Mutating a minibinder against a DinB-like protein

The binder covered a patch of helices and adjoining loops on its target, a DinB-like domain-containing protein from Bacteroidota. This surface mixed aromatic and aliphatic side chains with histidines, several acidic residues and an arginine. All structures and binding effects described here were computed, and none was measured.

Target sequence: MDHATKAGIVAELISLLTQANAHVTFADACADLTAAQWNQRVPEAPYTIWQLAEHVRIAQWDIVEFSLGADHVSPDWPTGYWPADTATADEATWHQTLTQIQTNQQRFIDLLHAPDTDLLAPIPHGDGQTILREAMLLADHAAYHTGEIILLRRLLDAW

Starting minibinder, 63 residues: MSPEKKKRVEEILRELFRRNIGRMVDKEQAIEYLKRYYGGEEAKEIMASLSDRELFELSIGSQ

Modelled complex:
Amino acid sequence: MDHATKAGIVAELISLLTQANAHVTFADACADLTAAQWNQRVPEAPYTIWQLAEHVRIAQWDIVEFSLGADHVSPDWPTGYWPADTATADEATWHQTLTQIQTNQQRFIDLLHAPDTDLLAPIPHGDGQTILREAMLLADHAAYHTGEIILLRRLLDAW
Amino acid sequence: MSPEKKKRVEEILRELFRRNIGRMVDKEQAIEYLKRYYGGEEAKEIMASLSDRELFELSIGSQ
Repeated sequence: MDHATKAGIVAELISLLTQANAHVTFADACADLTAAQWNQRVPEAPYTIWQLAEHVRIAQWDIVEFSLGADHVSPDWPTGYWPADTATADEATWHQTLTQIQTNQQRFIDLLHAPDTDLLAPIPHGDGQTILREAMLLADHAAYHTGEIILLRRLLDAW
Repeated sequence: MSPEKKKRVEEILRELFRRNIGRMVDKEQAIEYLKRYYGGEEAKEIMASLSDRELFELSIGSQ
């Protein structure tokens, strides 16, 4: 892949990860909430807003660590990808969740920009996954849960 | 497990996850679903052969 083609693809991937294309950004979906709101259980919903955000943090962290190195060990599936059902977040925990999402997103963007990154080469320690596949997975999974967070906020009269 | 069998197992598990959008599916539920296609011991062996990361990637569209 030549440099101009890679740069064009990377620009689109970064747009997908960071911009409000088909939906608001994950960051905007989480903005201007109180602890009462991010910890509120909505009837019939399996997770609170914070539990969804923390799940996104763990999933993105796992994808980013896997993409960066062979020594990463993934959490136990499925429970290791979620906080406990009864878990809540105080203000520090809420902001740590959001900060870590932003940090790991930037770590992945830095990987995309790295001159040696081959978007289409299989990751050597993987099972056929490419950096392109992982970038799309980061965006797709976050978009799914962004939609859920917005729906929960609407049900809480908080959007 | 052969590449062909692994592909079939992944298709079966994706079907399970698609049926459970918005609900956590654990390893015991996955084993029970695989028992519809394989023997009980084989279903357990299949699940043991899949890494937690592989299971995460298969389930990500529903969880």

Each step mutated the running best, which at first was the starting design. Mutations always refer to the binder.

Step 1. Val25Tyr/Arg53Val/Leu55Ile/Gln63Tyr altered the loops and helix 4. Val25 had grazed target Trp77 and Pro78, Arg53 had formed salt bridges with target Asp62 and Glu134, Leu55 had rested on Trp77, and the Gln63 backbone had hydrogen-bonded to target His55, His141 and His145. When these mutations were introduced, predicted binding was greatly weakened. The discarded variant had no reliable pose, so no single mutation could be blamed.

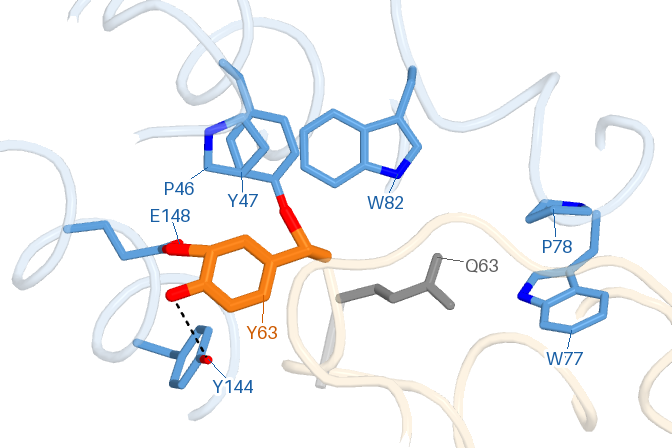
Gln63Tyr near target Trp77, Trp82 and Tyr144, with the old side chain gray, the new one orange and target residues blue. Each close-up shows one of several predicted models, with close polar atoms joined by dashes; some don't hold up in repeat predictions, and the text doesn't count them.

Step 2. Asp26Glu lengthened a loop residue that lay against target Pro78. The prediction showed essentially no change from the running best, and Asp26 stayed. Glu26 only brushed target Pro78 and Thr79, suggesting that close packing here mattered little.

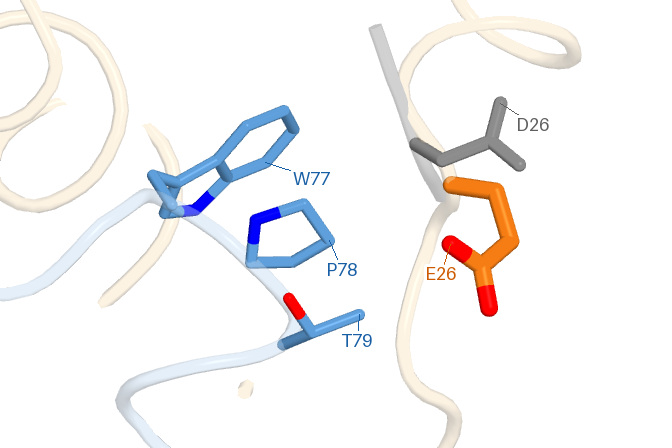
Asp26Glu beside target Trp77, Pro78 and Thr79.

Step 3. In Met24Pro/Asp52Pro/Phe56Gln/Ile60Trp, Met24 had touched target Pro78 and Trp82, and Asp52 had hydrogen-bonded to the backbone of target Trp77. Phe56 had sat against target Ala59, Ile63 and Tyr81, and Ile60 against target Leu137 and His141. The combination lowered predicted affinity and was dropped. Pro24 shifted to target Pro46 and Tyr47, Pro52 lost the backbone bond, and Gln56 hydrogen-bonded to Trp77, leaving Ala59 and Ile63 to Trp60. The new contacts apparently could not make up for those lost.

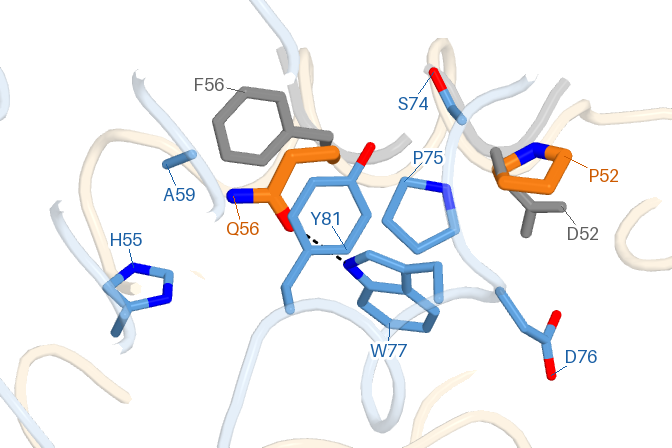
Asp52Pro and Phe56Gln with target Ala59, Asp76, Trp77 and Tyr81.

Step 4. Ser62Thr added a methyl group to a loop residue in slight contact with target Tyr144. The binder with this mutation roughly matched the running best in predicted binding and was not kept. Thr62 still only skimmed the ring, and the loss of Gln63's backbone bond to target His141 had no evident cost.

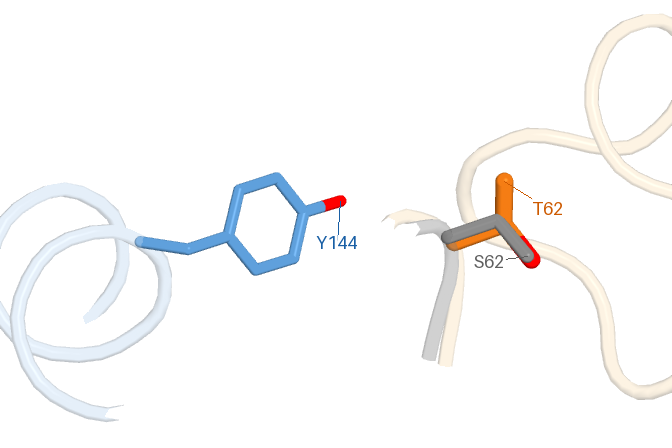
Ser62Thr beside target Tyr144.

Step 5. In Ile21Trp/Gly22Tyr/Leu55Ile/Glu57Gln, Ile21 and Gly22 had lightly touched target Tyr144, and Leu55 had leaned on target Trp77. Glu57 had hydrogen-bonded to target Gln129 and paired with target Arg133. With these mutations, modelled recognition deteriorated, and the running best stood. No dependable pose emerged, so crowding by the new rings and loss of the salt bridge remained only possibilities.

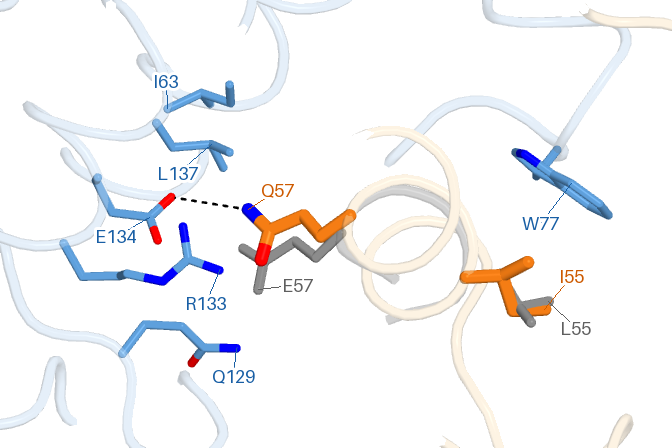
Glu57Gln and Leu55Ile with target Trp77, Gln129, Arg133 and Glu134.

Step 6. Phe56Trp/Glu57Ser/Ile60Asn/Gln63Thr replaced residues that had met, respectively, the target's Ala59 patch, Arg133, Leu137 and histidine cluster. When the set was introduced, computed binding fell sharply, and it was rejected. The variant could not be placed with confidence, leaving no contacts to explain the fall.

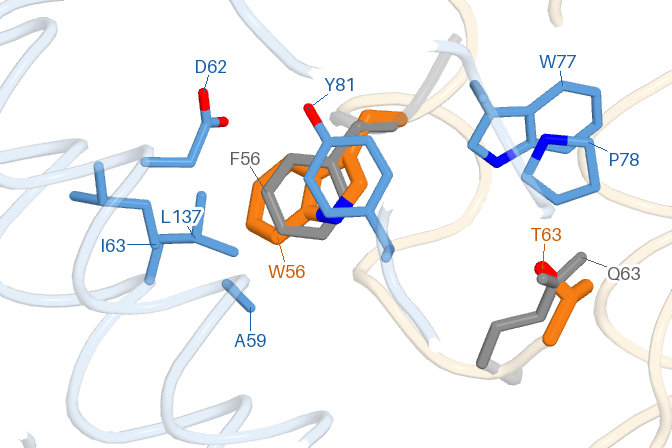
Phe56Trp and Gln63Thr with target Ala59, Ile63, Trp77 and Tyr81.

Step 7. Asp52Asn neutralized a helix 4 residue that lay along target Pro75, Asp76 and Trp77 and bonded to the Trp77 backbone. The result was a predicted improvement, and the variant became the running best. Asn52 kept both the packing and the hydrogen bond. An amide has nearly the shape of a carboxylate, so the gain probably came from relieving repulsion with Asp76 while preserving the fit.

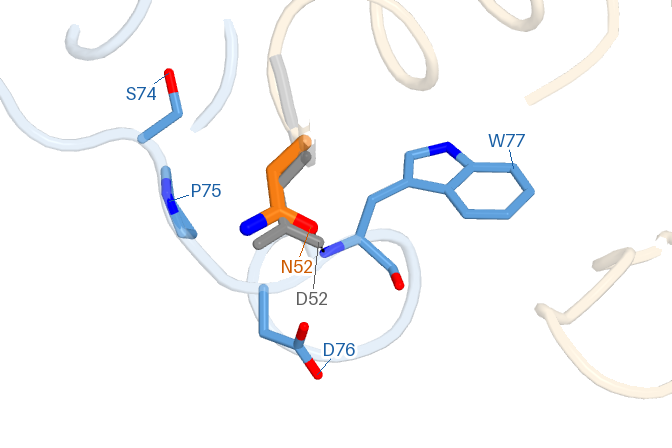
Asp52Asn beside target Pro75, Asp76 and Trp77.

Step 8. Phe56Tyr added a hydroxyl to the ring seated against target Ala59, Ile63 and Tyr81. It lowered predicted affinity greatly, so Phe56 stayed. Tyr56 touched the same residues, but binder Gln63 lost its backbone bonds to target His55 and His141. A hydroxyl is costly to bury without a partner, and this largely nonpolar patch may have offered none.

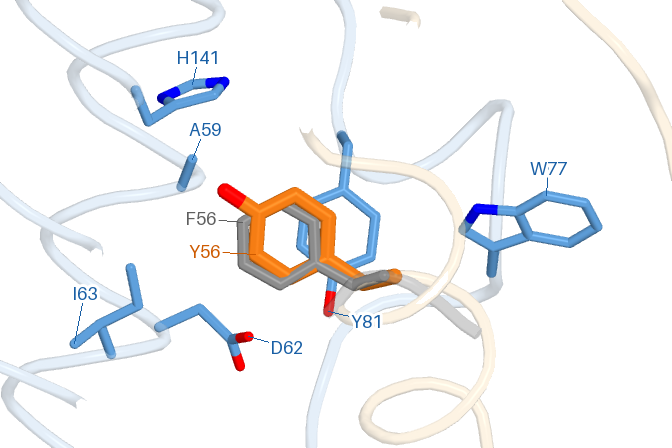
Phe56Tyr with target Ala59, Ile63, Tyr81 and His141.

Step 9. Ile60Asn put an amide in place of the hydrocarbon touching target Leu137 and His141. The binder with Asn60 was predicted to bind about as well as the running best, which kept Ile60. Asn60 and the backbone of binder Glu57 gained hydrogen bonds to target Arg133. These perhaps offset the lost packing on Leu137 and Gln63's lost bonds to target His55 and His141.

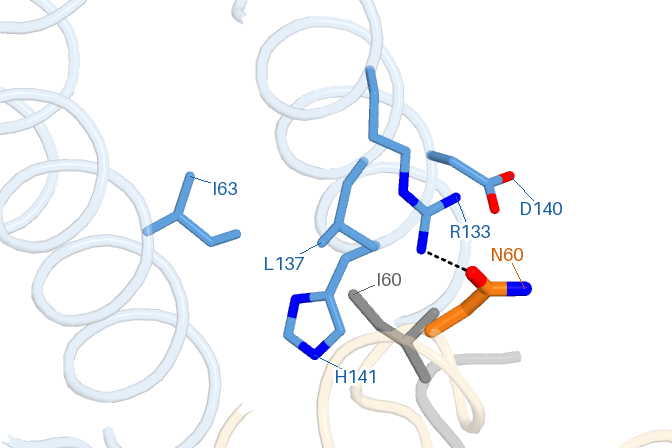
Ile60Asn with target Arg133, Leu137 and His141.

Step 10. In Lys27Met/Arg53Glu/Leu55Tyr/Glu57Leu, Lys27 had formed a salt bridge with target Asp76, Arg53 with target Asp62 and Glu134, and Glu57 with target Arg133, while Leu55 had touched target Trp77. Once the mutations were made, predicted recognition deteriorated severely, and they were discarded. There was no trustworthy pose, but removing salt bridges while placing Glu53 near acids was a plausible cause.

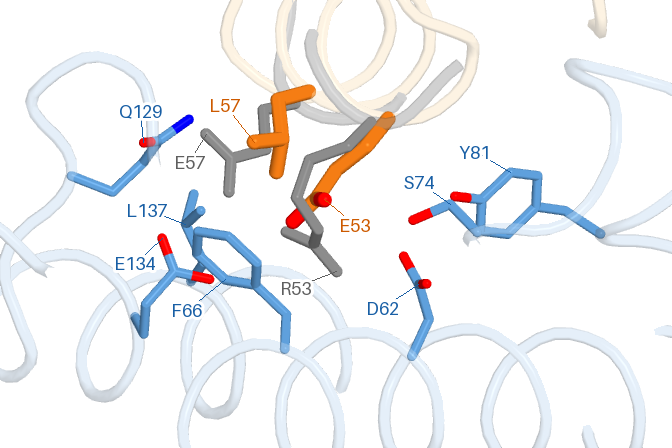
Arg53Glu and Glu57Leu, laid onto the earlier design's pose, with target Asp62, Phe66, Glu134 and Leu137.

Step 11. Phe17Leu shrank a helix 1 residue resting on target Trp77. When it was introduced, predicted binding was essentially unchanged, and Phe17 remained. Leu17 scarcely reached the tryptophan, and binder Lys6 lost its salt bridge to target Asp127, suggesting that neither contact was essential.

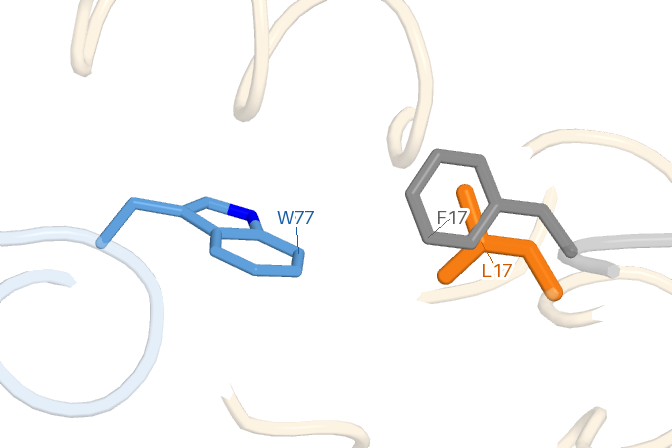
Phe17Leu beside target Trp77.

Step 12. Arg53Tyr replaced the arginine that bridged target Asp62 and Glu134 and lay against target Phe66. The prediction was an improvement on the running best, and Tyr53 was carried forward with Asn52. Its ring packed against target Asp62, Ile63 and Phe66, and it hydrogen-bonded to Glu134. Elsewhere, the binder's Leu55 backbone gained a bond to target Trp77, while Glu57 lost its salt bridge. Broader packing with a polar tip seemed to suit this site better than charge pairing did.

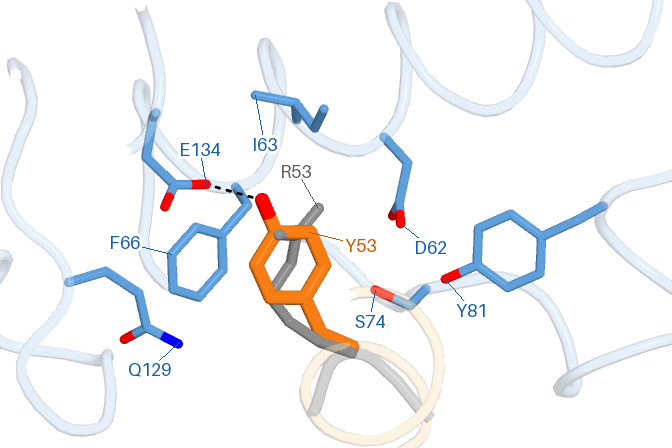
Arg53Tyr with target Asp62, Ile63, Phe66 and Glu134.

Step 13. Ile60Lys gave a positive charge to the position touching target Leu137 and His141. It reduced expected affinity and was dropped. Lys60 gave up that packing and sat near the like charge of target Arg133. Since neutral asparagine had been tolerated here, repulsion was a likelier cause than lost packing alone.

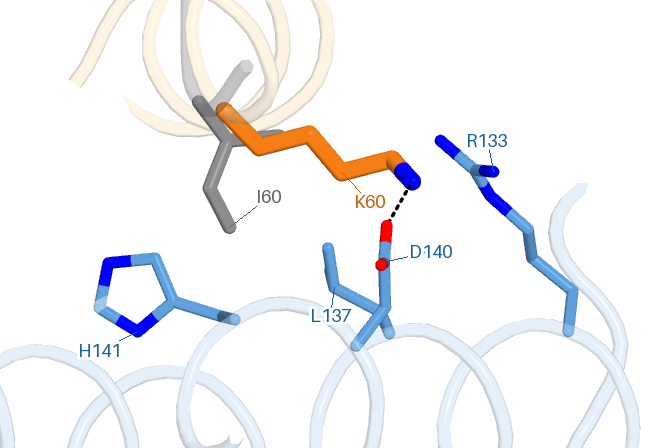
Ile60Lys with target Arg133, Leu137, Asp140 and His141.

Step 14. Asn52Tyr/Tyr53Val/Leu55Phe/Phe56Val rearranged bulk along helix 4, where Asn52 and Leu55 had met target Trp77, and Tyr53 and Phe56 had shared target Ile63. The binder with these mutations fell far short of the running best in predicted binding and was set aside. Its pose was uncertain, though valines may have been too short to replace the rings.

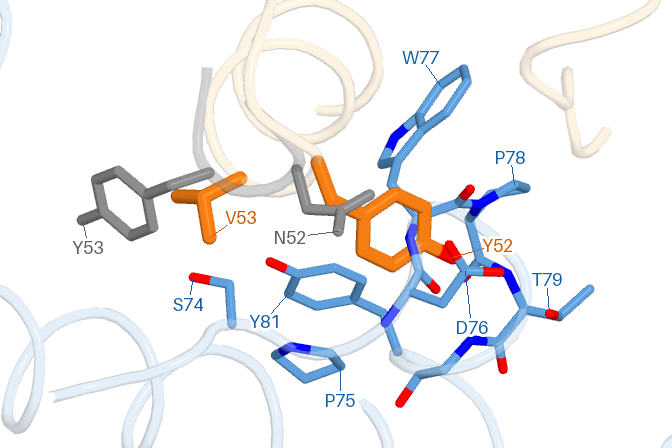
Asn52Tyr and Tyr53Val, laid onto the earlier design's pose, with target Pro75, Asp76, Trp77 and Tyr81.

Step 15. In Gln29Glu/Glu54Leu/Ile60Asn/Ser62Val, Gln29 on helix 2 had made no lasting contact, and Glu54 had sat near the like charge of target Asp127. Ile60 had covered target Leu137 and His141, and Ser62 had grazed target Tyr144. With these mutations, modelled recognition improved, and all were carried forward. Leu54 packed against Asp127, Asn60 bonded to target Arg133, Val62 settled on Tyr144, and Glu29 found no steady partner. Binder Glu57 also regained its salt bridge. Less repulsion and added packing could explain the gain, but only Ile60Asn had been tried alone, with little effect on an earlier design.

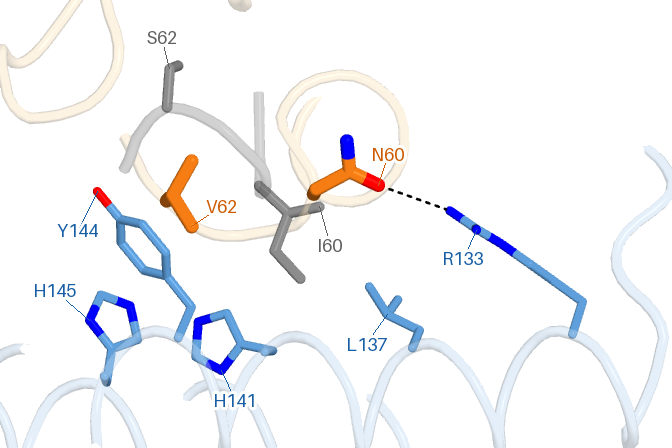
Ile60Asn and Ser62Val with target Arg133, Leu137, His141 and Tyr144.

Step 16. In Phe17Leu/Ser59Glu/Asn60Asp/Val62Ala, Phe17 and, lightly, Ser59 had touched target Trp77, Asn60 had bonded to target Arg133, and Val62 had rested on target Tyr144. When these mutations were introduced, predicted binding was much weaker, and the running best stood. No reliable pose showed why. Phe17Leu had earlier been tolerated alone, which cast suspicion on the new acids or the smaller Ala62.

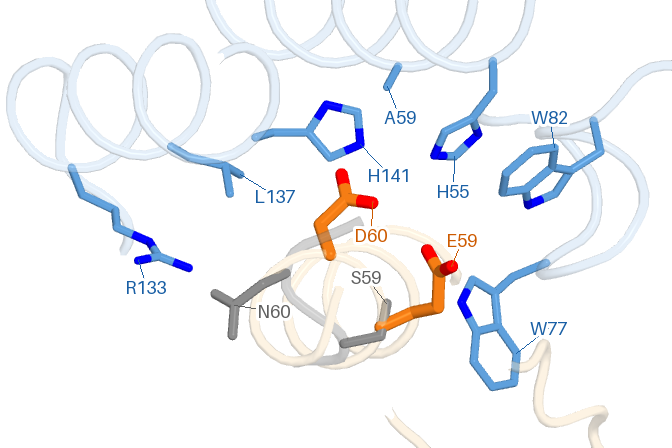
Asn60Asp and Ser59Glu, laid onto the earlier design's pose, with target His55, Trp77, Arg133 and His141.

The best design overall came from step 15 and carried Gln29Glu/Asp52Asn/Arg53Tyr/Glu54Leu/Ile60Asn/Ser62Val. It was predicted to bind far better than the starting design, with a confidently modelled interface.

Final sequence: MSPEKKKRVEEILRELFRRNIGRMVDKEEAIEYLKRYYGGEEAKEIMASLSNYLLFELSNGVQ

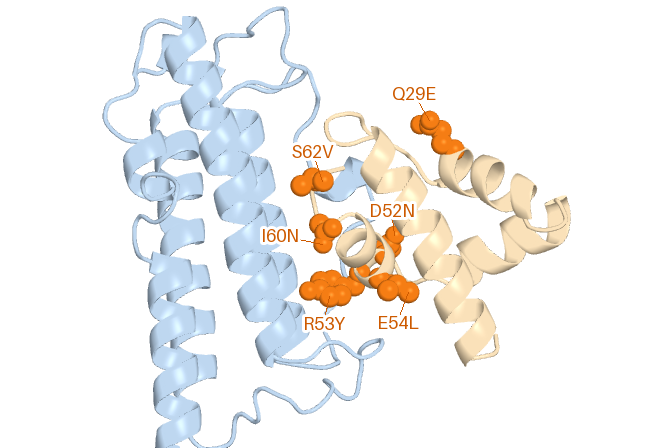
The final complex, with the target pale blue, the binder pale orange and side chains that differ from the start as orange spheres.

The predictions favored an interface carried by binder helix 4. Its best-supported features were a neutral amide at position 52 bonding to the target Trp77 backbone, a tyrosine at 53 reaching target Phe66 and Glu134, and a phenylalanine at 56 against target Ala59, Ile63 and Tyr81. Binder Leu55 on Trp77 and Glu57 beside target Arg133 were retained, though never tested singly. Nonpolar side chains at binder positions 54 and 62 were favored only as part of a group, while position 60 accepted either isoleucine or asparagine.

The predictions argued against a hydroxyl on the ring at 56 and against like charges, namely an acid at 52 near target Asp76 or a lysine at 60 near target Arg133. Every combination that replaced binder residue 53, 56 or 57 also fared worse, so changes to this central stretch looked safest when tried one at a time.